Scientist: The target is the head decoration protein, with this sequence: MAYLNPRVLDLGLNVLVTETTRLHYCSDEPTTYAQAVSLSLGSKASPTIGAPVDRTPSGRKVTVAAVANGAATGAGSITHYALVDATNSRLLATRETAAAKAVATGDTITSAAFDVGIPGAGGA

The starting minibinder has this sequence: QSPEEMRRFLKVTKKAAKKFGVKPTGSVDENLGLIFEAFDKDPFSKRNIAIMIEFHQGIRKAQ

Structure prediction before any mutation:
């Protein structure tokens, strides 16, 4: 058995809370900031991200709140979320959407809340 | 993020900043901030969306 104090996980997760400037809705998983922009079908400035809380079955997580008013700037199928720090051109996190969502240019994008977590020392 | 790629990013970000009517700079990071700040003033504007479409395409080509 191994141990990670919540503080270790929370300092990492708080990067998402404090540095995220934008949520991108991407047509594939980006692995760099430039790809988050180039794959983006739309975005929302300053998404709301809660403080770290307990994750089940282990570790800590933050929740990105539901978005009612993202702006589509492309057409295609959204498959991934990307959290970025546009000030420092840094991709911070990605997550696959629960289902692909078709959008057209000029659409309002809605998205459900989703978690970003760091599992505990046991790896689950 | 080769020097050549960064130079192409600078060119693309200057072009988008100019289209938004903001003064471009010699910094990719600073230009990106200006671009999104300008876009966010009216994110459902047809004009602003059109500029962002071209910008996204330009970043993709510059990679």
């Amino acid at each position: 058995m191994a141990y990670l104090n919540p503080r270790v996980l929370d300092l990492g997760l708080n990067v998402l809370v404090t540095e995220t400037t934008r949520l991108h809705y991407c047509s594939d998983e980006p692995t760099t900031y430039a790809q988050a922009v180039s794959l983006s079908l739309g975005s929302k400035a300053s998404p709301t991200i809660g403080a770290p809380v307990d994750r089940t079955p282990s570790g800590r997580k933050v929740t990105v709140a539901a978005v009612a008013n993202g702006a589509a700037t492309g057409a295609g199928s959204i498959t991934h979320y990307a959290l970025v720090d546009a000030t420092n051109s840094r991709l911070l996190a990605t997550r696959e959407t629960a289902a692909a969502k078709a959008v057209a240019t000029g659409d309002t994008i809605t998205s459900a809340a989703f978690d970003v977590g760091i599992p505990g020392a046991g790896g689950a | 993020q080769s020097p050549e790629e960064m130079r192409r990013f600078l060119k693309v970000t200057k072009k988008a900043a100019k289209k938004f009517g903001v003064k471009p700079t010699g910094s990719v990071d600073e230009n990106l901030g200006l671009i999104f700040e300008a876009f966010d003033k009216d994110p459902f504007s047809k004009r602003n969306i059109a500029i962002m479409i071209e910008f996204h395409q330009g970043i993709r080509k510059a990679q």

Colleague: All structures and outcomes here are computed rather than measured, so every statement about binding is a prediction from a modeled interface.

Scientist: What does replacing the binder's Phe9 with Leu do in helix 1?

Colleague: Phe9 to Leu is computed to be neutral. Neither side chain keeps a steady contact with the target, which probably explains the indifference. The starting design remains the template, the best so far, against which the next variant is compared.

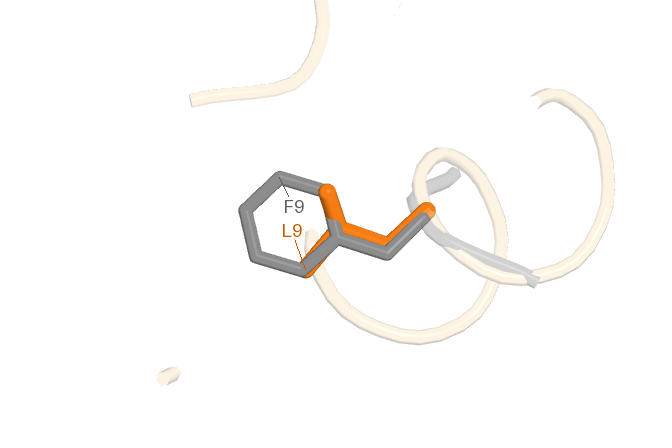
Phe9 to Leu, with the old binder overlaid on the new pose, the old side chain gray and the new one orange; target residues, blue in close-ups, are too distant to appear. Throughout, dashed lines are the polar contacts of just the one model drawn; the text goes by what most predictions agree on, which may be fewer bonds.

Scientist: What about Phe44 to Asp, in the binder's loop?

Colleague: That is computed to be unfavorable. Phe44 rests against the target's Ala71 and Thr108, whereas the Asp variant cannot be placed reliably. A small, charged carboxylate is probably a poor substitute for a broad nonpolar ring there. Phe44 stays.

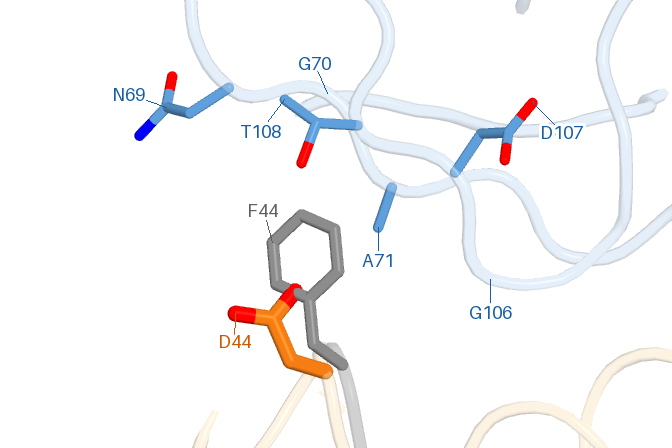
Phe44 to Asp, overlaid on the earlier pose, near target residues including Ala71 and Thr108.

Scientist: How does Phe9 to Gln fare together with Leu32 to Ile, in helix 2?

Colleague: This variant is expected to be a stronger binder, and it becomes the template. Leu32 lies against the target's Tyr33, while Ile32 meets the target's Val37 instead. Position 9 still has no lasting contact. The differently branched side chain may fit better, but neither replacement can be credited alone.

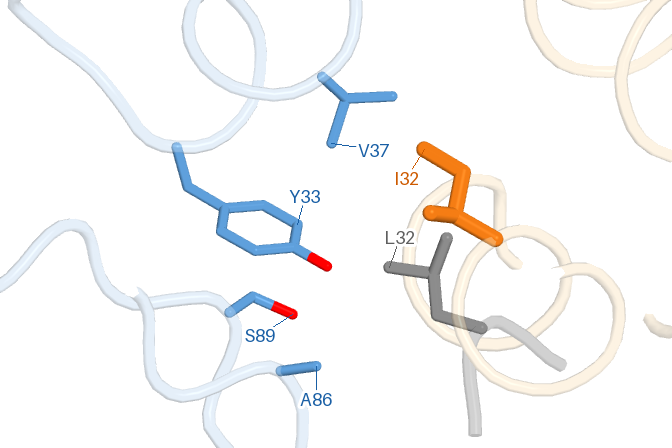
Leu32 to Ile, with the target's Tyr33, Val37, Ala86 and Ser89.

Scientist: And Gly33 to Leu, also in helix 2?

Colleague: The replacement is computed to be favorable and is carried forward. Glycine has no side chain to offer, while leucine reaches the target's Ala86. It likely adds nonpolar packing, and may also steady the helix, since leucine favors that conformation more than glycine does.

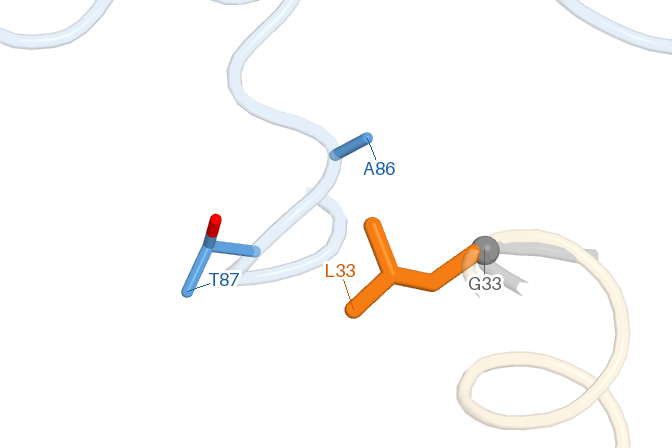
Gly33 to Leu, beside the target's Ala86 and Thr87.

Scientist: What happens with Leu33 to Ile?

Colleague: A weaker binder is expected, so Leu33 stays. Isoleucine keeps the contact with the target's Ala86 and adds its neighbor Thr87, so the contacts do not explain the result. One possibility is that branching close to the backbone suits this helical position less well.

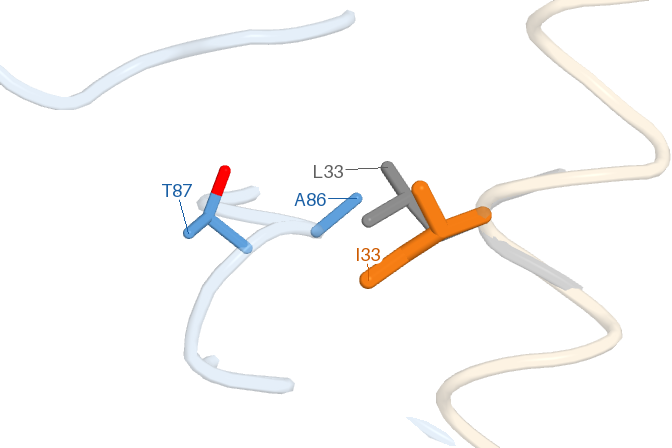
Leu33 to Ile, beside the target's Ala86 and Thr87.

Scientist: Further along helix 2, what does Asp40 to Asn do?

Colleague: It is computed to be strongly unfavorable, and the template keeps Asp40. The aspartate forms a salt bridge with the target's Arg22, and with asparagine no dependable binding arrangement emerges. The two side chains are nearly the same size, which points to the lost negative charge as the likely cause.

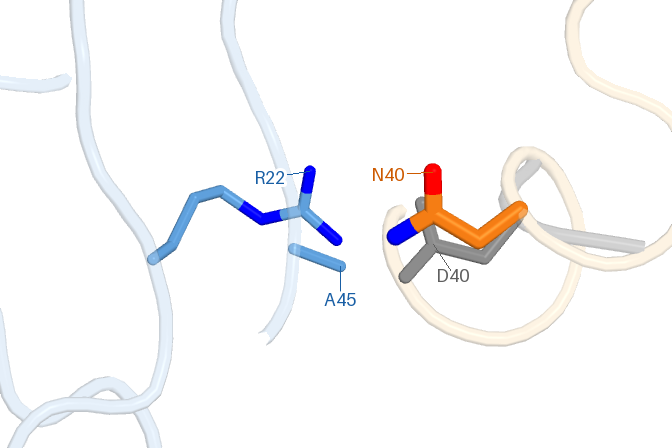
Asp40 to Asn, overlaid on the earlier pose, with the target's Arg22 and Ala45.

Scientist: Suppose the step combines Ile32 to Val with Asp40 to Leu.

Colleague: That variant is expected to be a much weaker binder and is set aside. Its placement on the target is uncertain. Leucine cannot pair with the charge of the target's Arg22, and valine has less reach toward the target's Val37. Losing the salt bridge could be enough, given the Asn result, but the two effects are not separated.

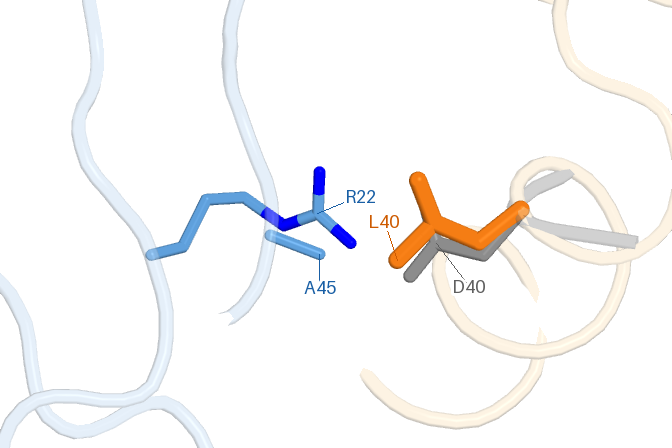
Asp40 to Leu, overlaid on the earlier pose, with the target's Arg22 and Ala45.

Scientist: What about Asp29 to Val in helix 2, with Ile49 to Tyr in helix 3?

Colleague: Predicted binding is about the same, and the template stands. Asp29 hydrogen-bonds to the target's Ser89, and Ile49 sits against the target's Gly106. The variant docks differently, with Val29 against the target's Thr73 and Tyr49 lacking a steady partner. Because the binder shifts, this does not show that the old contacts are dispensable in the original arrangement.

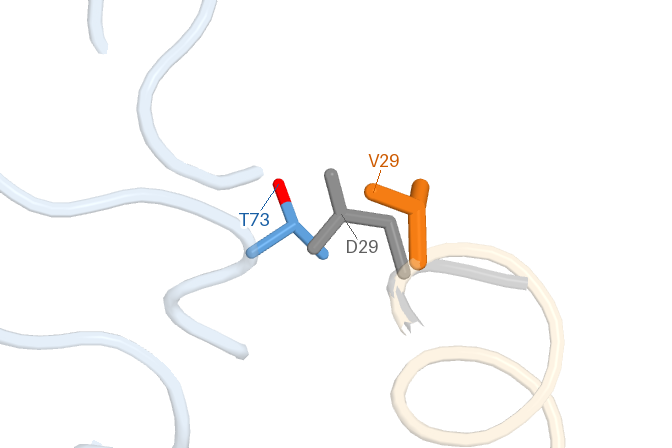
Asp29 to Val, with the old binder overlaid on the new pose, near the target's Thr73.

Scientist: How do Leu33 to Met and Phe44 to Met work out together?

Colleague: The pair is computed to be highly unfavorable, and neither is kept. Met33 only grazes the target's Ala86 and Thr87, and Met44 hardly reaches its Ala71 and Thr108. The binder's Ile49 also loses the target's Gly106. Flexible methionines seem to pack less firmly here despite being nonpolar, though each one's share is unknown.

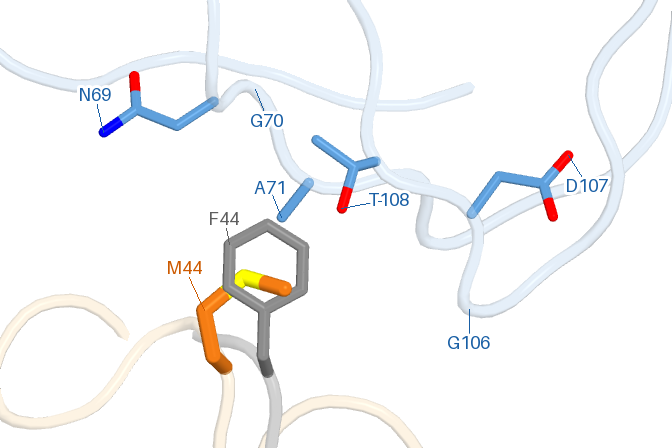
Phe44 to Met, with target residues including Ala71, Gly106 and Thr108.

Scientist: In helix 3, what comes of Met52 to Leu with Arg60 to Glu?

Colleague: A far weaker binder is expected, so the template is unchanged. Met52 leans on the target's Thr73, and Arg60 hydrogen-bonds to the backbone of the target's Ser38. The variant has no trustworthy docked position. Glutamate cannot donate a hydrogen bond to a backbone carbonyl as arginine can, which is a plausible cause, but this step alone cannot assign it.

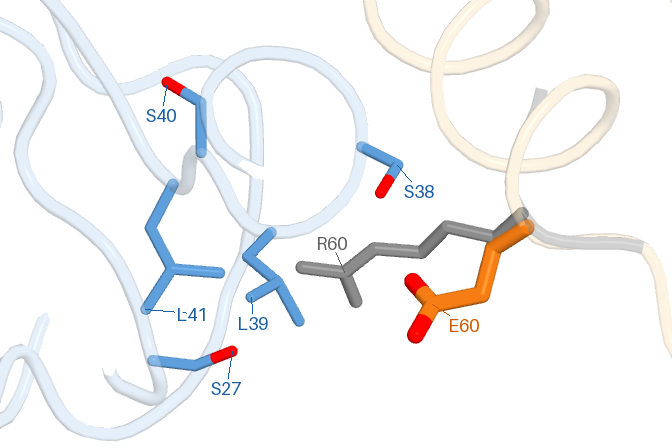
Arg60 to Glu, with target residues including Ser38, Leu39 and Ser40.

Scientist: Back in helix 1, what about Ala17 to Met?

Colleague: It is computed to be unfavorable, and Ala17 stays. Neither residue steadily touches the target, yet contacts change elsewhere. The binder's Ile32 loses the target's Val37, and the binder's His56 trades packing against the target's Thr73 for Val37. The binder's Gln63 gains a hydrogen bond to the target's Ala34 backbone. The larger side chain may be nudging the binder's helices.

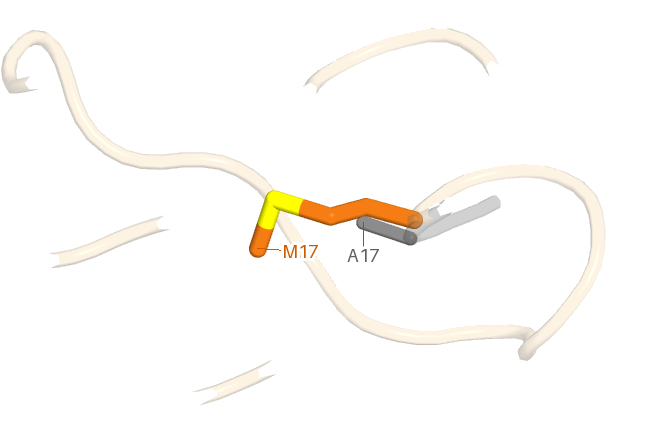
Ala17 to Met, with no target residue near enough to be drawn.

Scientist: And Phe44 to His alongside Arg60 to Leu?

Colleague: This is expected to be a weaker binder and is not carried forward. His44 still meets the target's Ala71 and hydrogen-bonds to its Asn69 backbone, but loses Thr108. Leu60 merely brushes the target's Ser38, without arginine's hydrogen bond. The binder's Ile53 takes over from His56 in packing against the target's Thr73. The gains apparently fail to offset the combined losses.

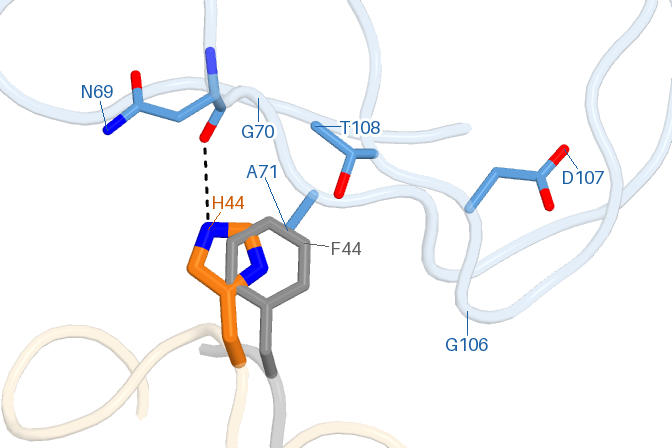
Phe44 to His, with target residues including Asn69, Ala71 and Thr108.

Scientist: What does Phe44 to Lys do by itself?

Colleague: That replacement is computed to be very unfavorable, so Phe44 remains. Lysine gives up the ring's contacts with the target's Ala71 and Thr108 and finds no stable substitute, although the binder's Ile53 picks up the target's Thr73. With both Asp and Lys faring poorly, this patch seems to prefer a nonpolar ring to either charge.

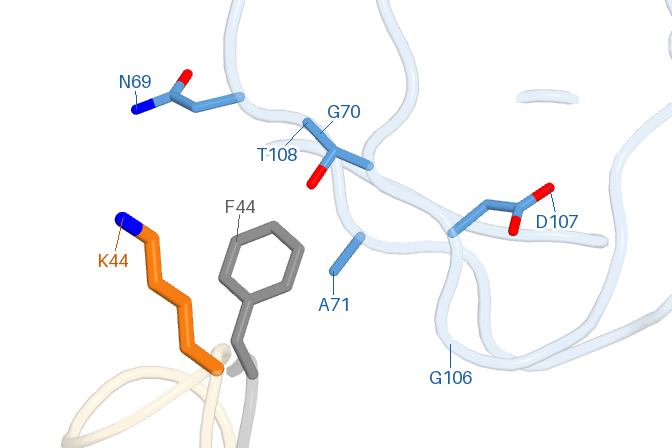
Phe44 to Lys, with target residues including Gly70, Ala71 and Thr108.

Scientist: How about Ile53 to Ser, in helix 3?

Colleague: The result is expected to be a much stronger binder, and it becomes the template. Ile53 rests on the target's Thr105, while Ser53 hydrogen-bonds to the backbone of the target's Thr73. A small hydroxyl side chain probably satisfies a backbone group that isoleucine cannot, and may let the helix settle closer.

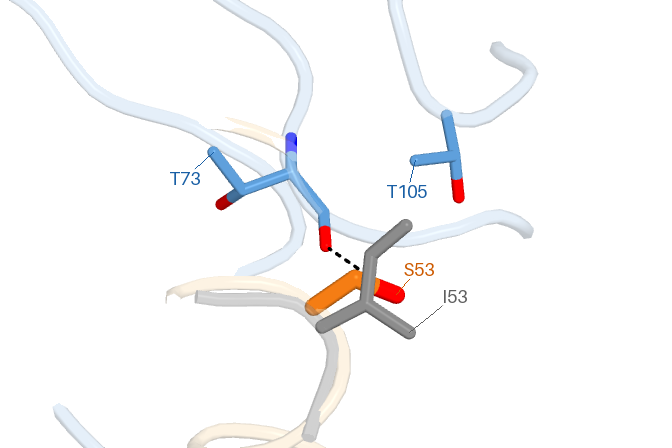
Ile53 to Ser, with the target's Thr73 and Thr105.

Scientist: What follows from Pro43 to Met in the loop, with Ile49 to Val?

Colleague: Together they are computed to be unfavorable, and both are dropped. Met43 packs more fully than proline against the target's Ala71, while Val49, like isoleucine, only skims the surface. The binder's Gln63 gains a hydrogen bond to the target's Ser38. However, the binder's Ser53 loses its backbone partner, and its Leu33 and Phe44 lose the target's Thr87 and Asn69, respectively. Those losses probably outweigh the gains.

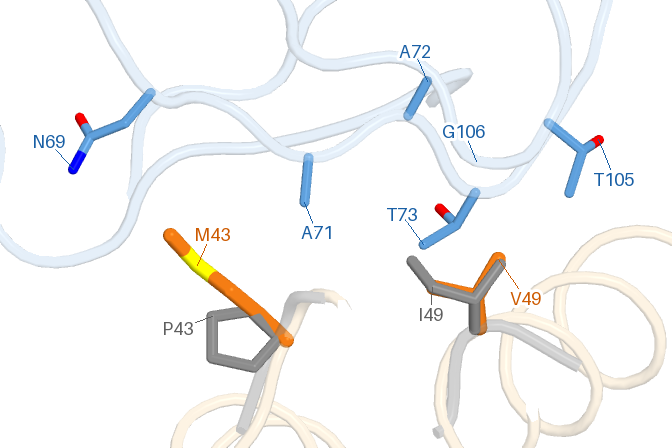
Ile49 to Val and Pro43 to Met, with target residues including Ala71, Thr73, Thr105 and Gly106.

Scientist: And Met52 to Leu on its own?

Colleague: It is computed to be roughly neutral, so Met52 stays. Both side chains lie against the target's Thr73. This suggests that Arg60 to Glu drives the loss in the earlier pairing, although that template lacks Ser53.

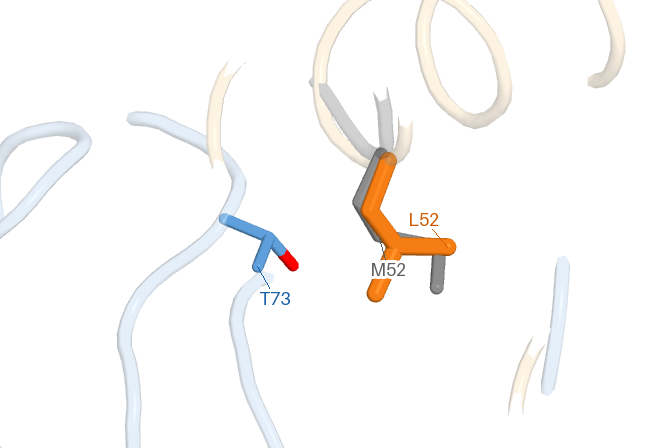
Met52 to Leu, beside the target's Thr73.

Scientist: Which design comes out best overall?

Colleague: The one carrying Phe9 to Gln, Leu32 to Ile, Gly33 to Leu and Ile53 to Ser. It is expected to be a much stronger binder than the start, and its interface is predicted with confidence.

Its sequence is: QSPEEMRRQLKVTKKAAKKFGVKPTGSVDENILLIFEAFDKDPFSKRNIAIMSEFHQGIRKAQ

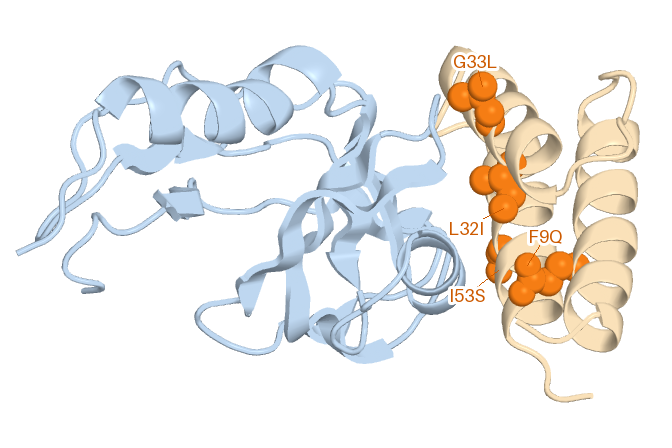
The final complex, with the target pale blue, the binder pale orange and the side chains that differ from the start as orange spheres.

Scientist: So what does this target want from a binder?

Colleague: The predictions favor a negatively charged Asp40 facing the target's Arg22, a nonpolar ring at 44 over its Ala71 and Thr108, and a small hydrogen-bonding Ser53 beside its Thr73 backbone. They favor Leu over Gly or Ile at 33, against the target's Ala86 and Thr87. Ile32 near the target's Val37 and Arg60, which now bonds to the target's Ser40 backbone, also look useful, though that evidence comes from paired replacements. Position 52 accepts Met or Leu.

The binder's Asp29, Phe36, Phe39, Phe55, His56 and Ile59 complete the modeled interface, but none is varied alone. The predictions argue against neutralizing position 40, charging position 44 or enlarging Ala17 to Met, and probably against an acid at 60.